Designing a minibinder against Culicoides CSON005135

The target is the CSON005135 protein from Culicoides.

Target sequence: MKFSLIFICFSLGLLKMNFGVSAEEDPNEEKIKMAEQFAESCYGKDGTTKADFDFMFREKHLPETRPQKCLGACMHEQFETIKDNKFNRETFVALLKGVANDEKKNPVIEEMGETCEKIVEEDRCELAHKLTLCFIEVAEKHGYDFQKLQNGEI

Starting binder sequence: SKLLKLIQYVTSKHPDLQKDFKEDLGEFEKEVEEMGLSEEEEKKKFHEFLTSQIAKIMRKLGEQAQ

The predicted pose of the binder on its target:
């Protein structure tokens, strides 16, 4: 369940609850494949490669290098959730609500938008990184356990 | 718009989604034309439409992956 939240927060800014993982099928792998379709146009920009995507989404790491932070920025920009070097709260909230399609998640999504809009950062790549940390902080306030998801425990 | 380019890229791989998007776009354009909006209002409505379409596409891709 929480793996899908981390995946969304980390890459696409999308929030989705997951029912559980069957032994034969990993719902997060399907979402990783979907996310990669959206990330492909970012490869070669700012030194970003497929290895950076795999490190972050398949190996489940927060970004550690600038190209990895810039992958996050590029994906945000494609969805216009970063626009003109600024977090676009309105588009972010609308997109996440639309993907989640679950009114119970709307308050958490709105809080992410409101809280993380306060971030001030001129570097688009550092902005994307700070946004990821902010979304995780809000998610953890609402009972999502990012550390367990990152350790592969869900 | 970056959203439009993103939709076009993803739907080029999925003919059913491409058809759905084209139909929805046609309906959107007719509705907006009848509203008599300013250029700025039309631009905002178009961005909202594209955001909704990306969300719809991602949901459908997720359903197909199950």
């Amino acid at each position: 369940m929480k793996f899908s939240l981390i995946f969304i927060c980390f890459s696409l800014g999308l929030l989705k609850m997951n029912f559980g993982v069957s032994a034969e099928e990993d719902p997060n792998e399907e979402k990783i494949k979907m996310a990669e379709q959206f990330a492909e146009s970012c490869y070669g920009k700012d030194g970003t490669t497929k290895a950076d995507f795999d490190f972050m989404f398949r190996e489940k790491h927060l970004p550690e290098t600038r190209p990895q932070k810039c992958l996050g920025a590029c994906m945000h920009e494609q969805f216009e959730t970063i626009k003109d070097n600024k977090f676009n709260r309105e588009t972010f909230v609308a997109l996440l609500k639309g993907v989640a399609n679950d009114e119970k998640k709307n308050p958490v999504i709105e809080e992410m938008g409101e809280t993380c809009e306060k971030i001030v950062e001129e570097d688009r790549c550092e902005l994307a990184h700070k946004l990821t940390l902010c979304f995780i902080e809000v998610a953890e306030k609402h009972g999502y356990d990012f550390q367990k998801l990152q350790n592969g425990e869900i | 718009s970056k959203l439009l380019k993103l939709i076009q890229y993803v739907t080029s791989k999925h003919p059913d989604l491409q058809k759905d998007f084209k139909e929805d776009l046609g309906e959107f354009e007719k509705e907006v034309e009848e509203m008599g909006l300013s250029e700025e209002e039309e631009k905002k409505k178009f961005h909202e439409f594209l955001t909704s379409q990306i969300a719809k596409i991602m949901r459908k891709l997720g359903e197909q992956a199950q």

All structures and outcomes here are computed predictions, not measurements.

Trial 1. Predicted binding to the target under K2→Q and L6→A is impaired. Both sit in the binder's helix 1. Q2 keeps the backbone hydrogen bond to target E80, but where L6 rests against target F38, Q78 and F79, alanine only grazes the first two. Lost hydrophobic packing is the likelier cause, though the substitutions are not separated. The starting design remains the template, the best design so far and the basis for the next trial.

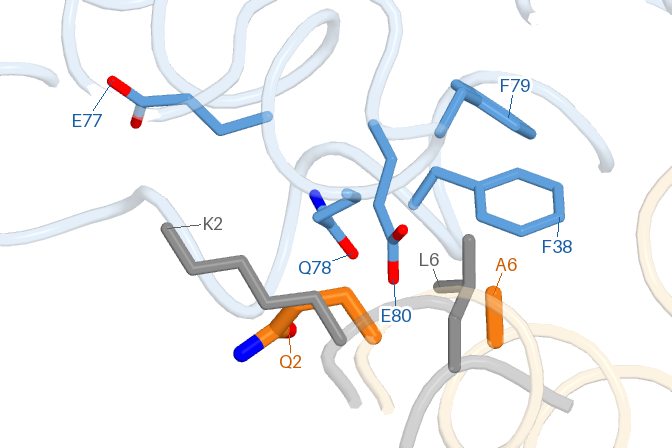
Binder K2→Q and L6→A beside target F38, Q78, F79 and E80, with old side chains gray, new ones orange and target residues blue. In every panel, a dashed line is a polar contact in that particular model; the text goes by what most predictions agree on, which may be fewer bonds.

Trial 2. Modelled affinity after M58→Y stands far below that of the template. M58, in helix 3, lies against target F38, F79 and V99. Tyrosine keeps only V99 of these and meets target S11, while the binder shifts and loses the hydrogen bonds from Y9 to target E40 and H47 to target E80. The rigid ring probably cannot fit where methionine does.

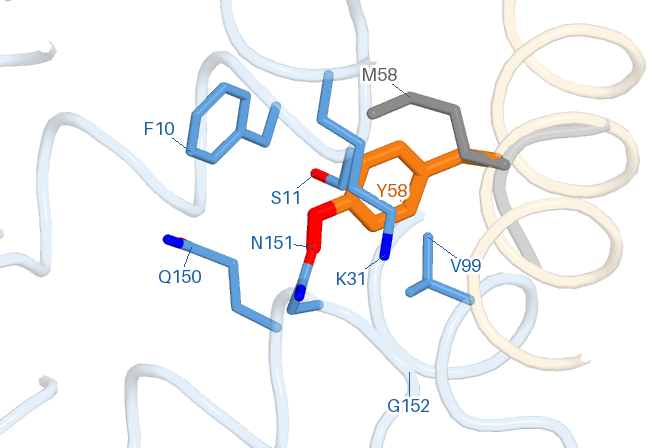
Binder M58→Y near target F10, S11 and V99, with the old binder superimposed on the new pose.

Trial 3. The bottom line on K2→R with I54→M is improved predicted binding. R2 keeps the backbone hydrogen bond to target E80 and leans on E77, although it nears the target's similarly charged K45. In helix 3, M54 retains isoleucine's contacts with target F79 and L95 and also reaches F38. Fuller hydrophobic packing is a plausible explanation, but either substitution could be responsible. Both enter the template.

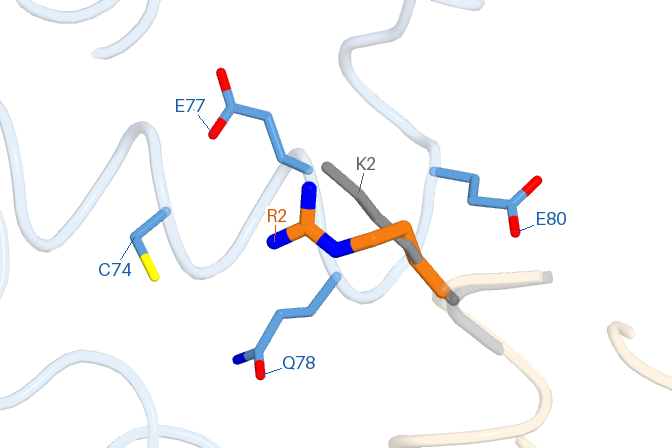
Binder K2→R beside target C74, E77, Q78 and E80.

Trial 4. Binding under L3→F and L6→F is predicted to be severely impaired. F3 gives up leucine's backbone hydrogen bonds to target Q78 and E80 and lies against F79 and T91. F6 keeps target F38 but trades Q78 and F79 for M34. The binder moves, and its R2 leaves target E77 and E80. Together, the two rings seem too bulky for helix 1 to sit as before.

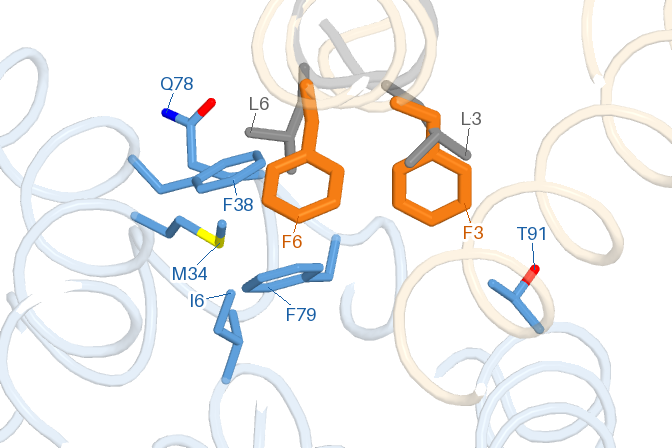
Binder L3→F and L6→F among target M34, F38, Q78, F79 and T91, with the old binder overlaid on the new pose.

Trial 5. Computed affinity after K13→E and H47→A falls far below the template's. K13, in helix 1, forms a salt bridge with target E40, which a glutamate would tend to repel. H47, in helix 3, hydrogen-bonds to target E80 and touches T91. Neither replacement holds a lasting contact, and binder H14, L61 and A65 lose target Q37, F38 and K31, respectively. The cost cannot be divided between the two substitutions.

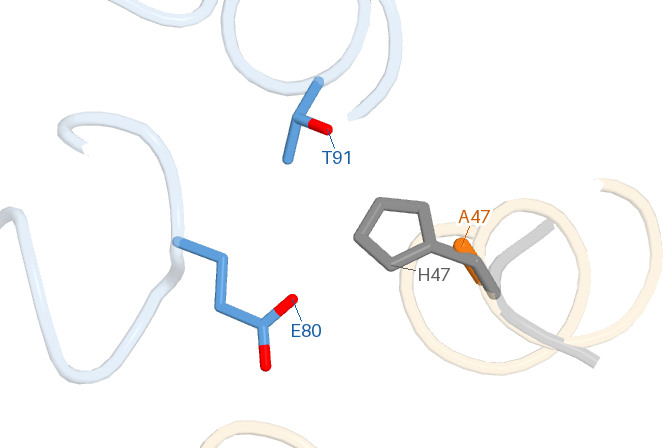
Binder H47→A with target E80 and T91.

Trial 6. For T51→G, the prediction is much poorer binding. T51 sits in helix 3 against target A94 and L95. The variant cannot be placed reliably on the target, so there are no new contacts to interpret. Glycine removes the side chain and tends to destabilize helices, and either effect could matter.

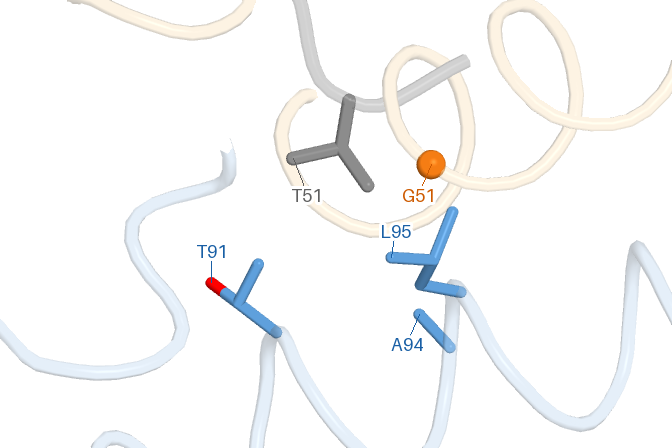
Binder T51→G beside target T91, A94 and L95.

Trial 7. Predicted binding under Q66→N is preserved. Q66, the binder's last residue, touches and hydrogen-bonds to the target's K2, whereas the shorter asparagine finds no stable partner. That terminal contact apparently contributes little. The template keeps Q66.

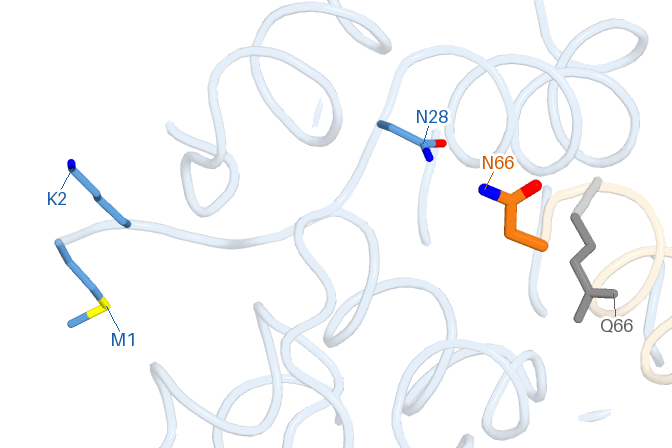
Binder Q66→N near target M1, K2 and N28.

Trial 8. Expected affinity after A55→W and Q66→N stands far below that of the template. A55, in helix 3, fits against target G98 and V99, and Q66 contacts target K2; the variant has no dependable placement. Since Q66→N alone is neutral on this template, tryptophan is the probable cause. A glycine on the target helix allows a close approach that presumably leaves no room for an indole.

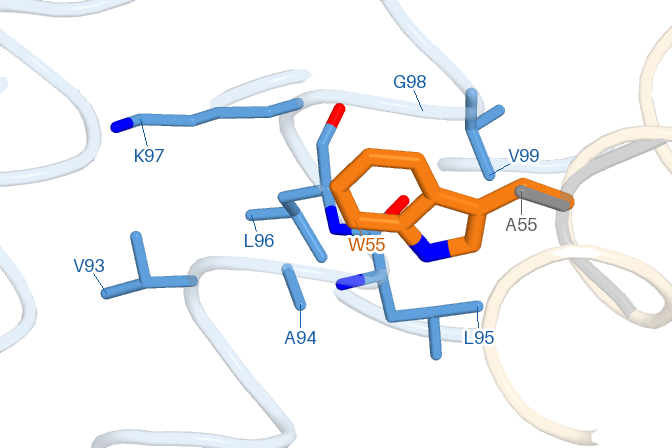
Binder A55→W by target A94, L95, G98 and V99, with the variant superimposed on the earlier design's pose.

Trial 9. M54→Q comes out with poorer predicted binding. Glutamine touches the same target residues as methionine, F38, F79 and L95, and binder V10 even gains a contact with target Q37. The contacts alone therefore do not explain the loss. Most likely, burying a polar amide among these hydrophobic side chains costs hydration without supplying hydrogen bonds in return.

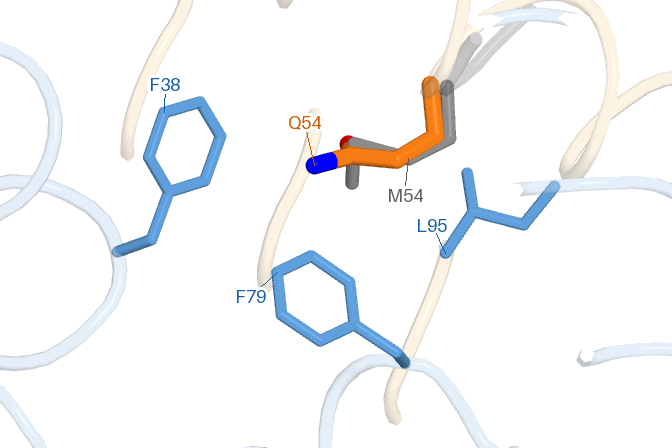
Binder M54→Q among target F38, F79 and L95.

Trial 10. Modelled binding under A55→Y and E63→R is greatly impaired. In the template's helix 3, A55 nestles against target G98 and V99, while E63 only brushes target K2. The variant's position on the target is uncertain. Crowding at 55 would agree with the tryptophan result, although the charge reversal at 63 cannot be excluded.

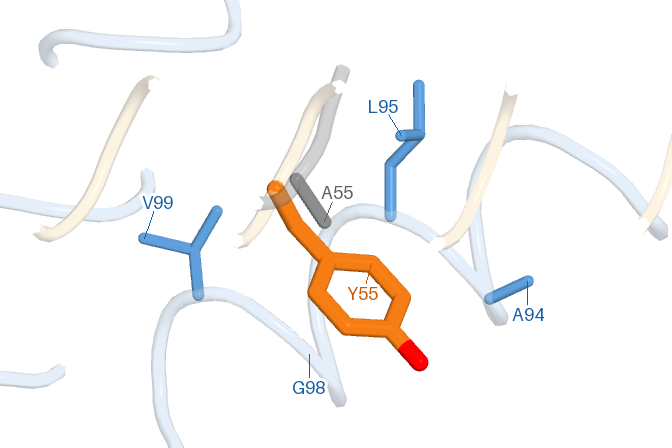
Binder A55→Y with target A94, L95, G98 and V99.

Trial 11. Predicted affinity after L6→K lies far below the template's. Lysine still rests on target F38 and Q78 and adds hydrogen bonds to S41 and Q78, but it loses leucine's contact with F79. The new bonds apparently do not repay the lost packing and the cost of putting a charge beside the target's aromatic rings.

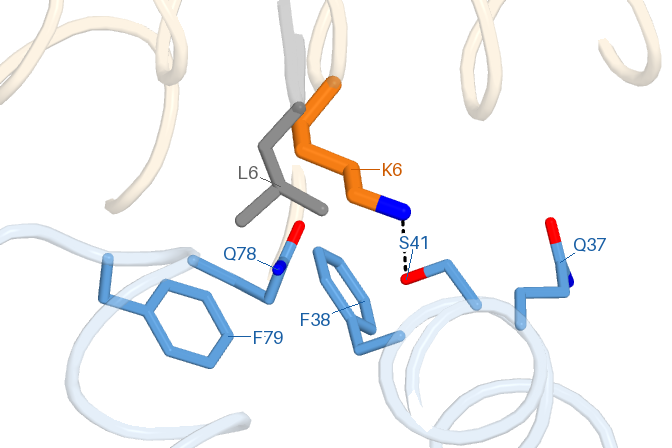
Binder L6→K among target F38, S41, Q78 and F79.

Trial 12. The bottom line on G62→E is improved binding in the prediction. G62, late in helix 3, scarcely reaches target K2, whereas glutamate forms a salt bridge with target K31. That charge pairing plausibly explains the gain, perhaps helped by glutamate's greater preference for a helix. It comes despite the loss of binder H47's hydrogen bond to target E80. E62 joins the template.

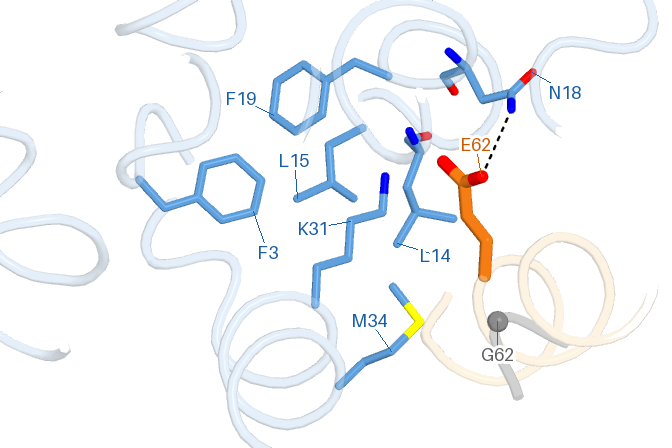
Binder G62→E near target N18, F19, K31 and M34.

Trial 13. Binding under T51→G, now on the E62 template, is predicted to be severely impaired. Threonine's packing against target A94 and L95 dwindles to a glancing contact with L95. Binder H47 moves its hydrogen bond from target T91 to E80, and binder R2 gains a salt bridge with target E77. These polar contacts do not seem to make up for lost packing or a looser helix.

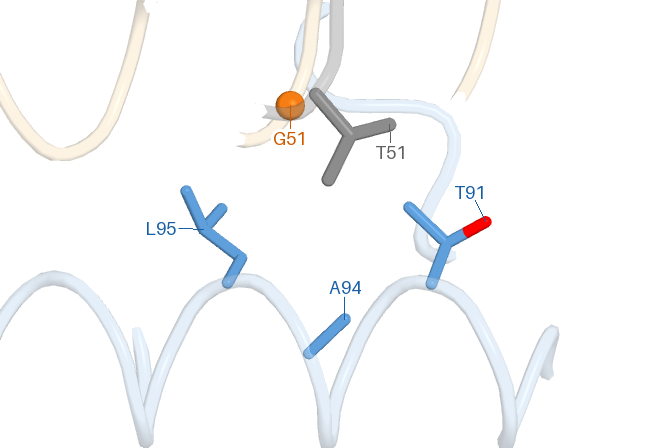
Binder T51→G with target T91, A94 and L95.

Trial 14. Computed affinity after M58→L stands below that of the template. Leucine holds on to target F38 and V99 but no longer reaches F79, and binder H47 again switches its hydrogen bond from target T91 to E80. Taken with the tyrosine result, this suggests that position 58 needs methionine's length and flexibility as well as its hydrophobicity.

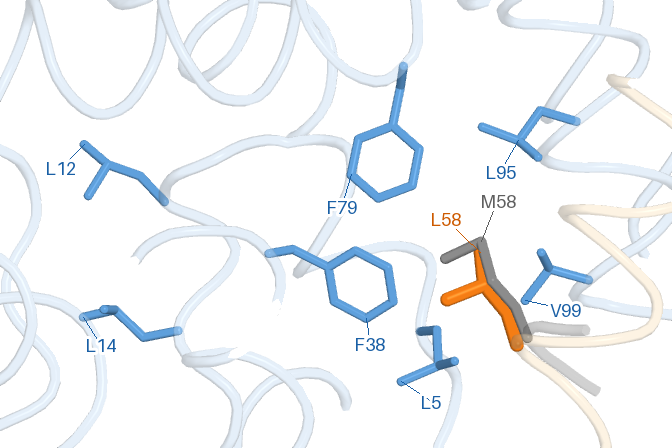
Binder M58→L among target F38, F79, L95 and V99.

Trial 15. For L6→E, the prediction is poorer binding. Glutamate keeps contact with target F38 and Q78 and hydrogen-bonds to Q78, and binder H47 regains its bond to target E80, but leucine's contact with target F79 is gone. Every replacement tried at position 6 loses that contact, and both charges fare badly, which points to a need for a well-fitting nonpolar side chain.

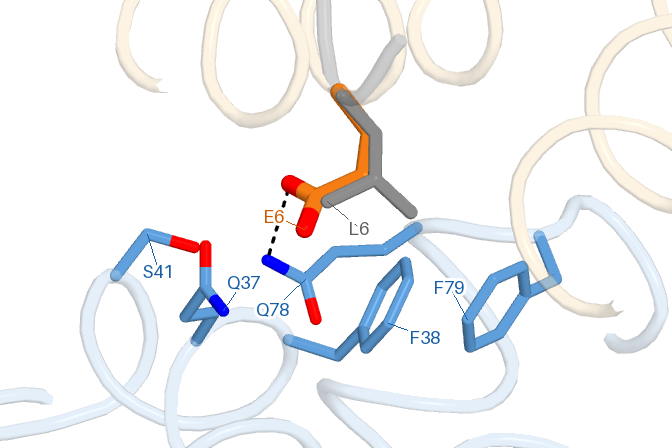
Binder L6→E beside target F38, S41, Q78 and F79.

Trial 16. Modelled binding under Q66→N, this time on the E62 template, is preserved. Here Q66 has no persistent partner, while asparagine hydrogen-bonds to target K31. Gaining a bond at this terminus seems to matter as little as losing one, perhaps because the chain end is mobile. The template is unchanged.

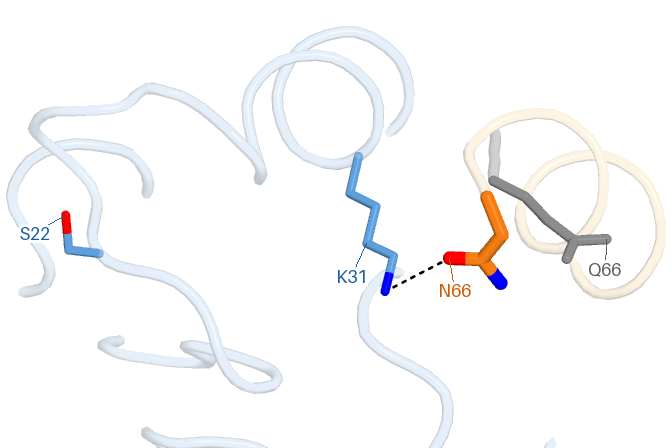
Binder Q66→N near target S22 and K31.

The best design is the template from trial 12, which carries K2→R, I54→M and G62→E. It is predicted to bind far better than the starting design, and its interface is modelled with confidence.

Final binder sequence: SRLLKLIQYVTSKHPDLQKDFKEDLGEFEKEVEEMGLSEEEEKKKFHEFLTSQMAKIMRKLEEQAQ

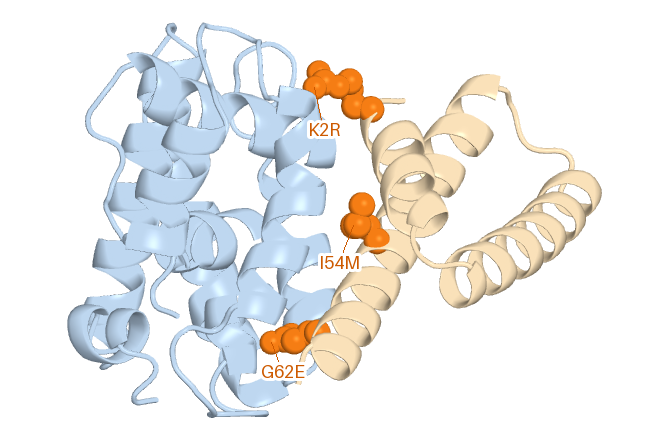
The final complex, with the target pale blue, the binder pale orange and the side chains that differ from the start as orange spheres.

The predictions favor a binder that covers the target's hydrophobic patch of F38, F79, L95 and V99 with closely fitting aliphatic or methionine side chains. Helix 1 supplies L3, L6 and V10, and helix 3 supplies M54 and M58, each of which reaches both phenylalanines. Against the target helix running through A94 to V99, smaller residues are favored: threonine rather than glycine at binder position 51, and alanine rather than a large ring at 55.

Around this core, the favored design makes polar contacts. Binder E62 pairs with target K31, the one gain traced to a single substitution. Binder K13 and Y9 engage target E40, and R2 and L3 form backbone hydrogen bonds with target E80, though the separate worth of these contacts is untested. Position 66 accepts either amide. The predictions argue against charged or polar side chains at 6 and 54, glycine at 51, a shorter or aromatic side chain at 58 and, on the evidence of paired substitutions, aromatic rings at 3, 6 and 55 or giving up K13 and H47 together.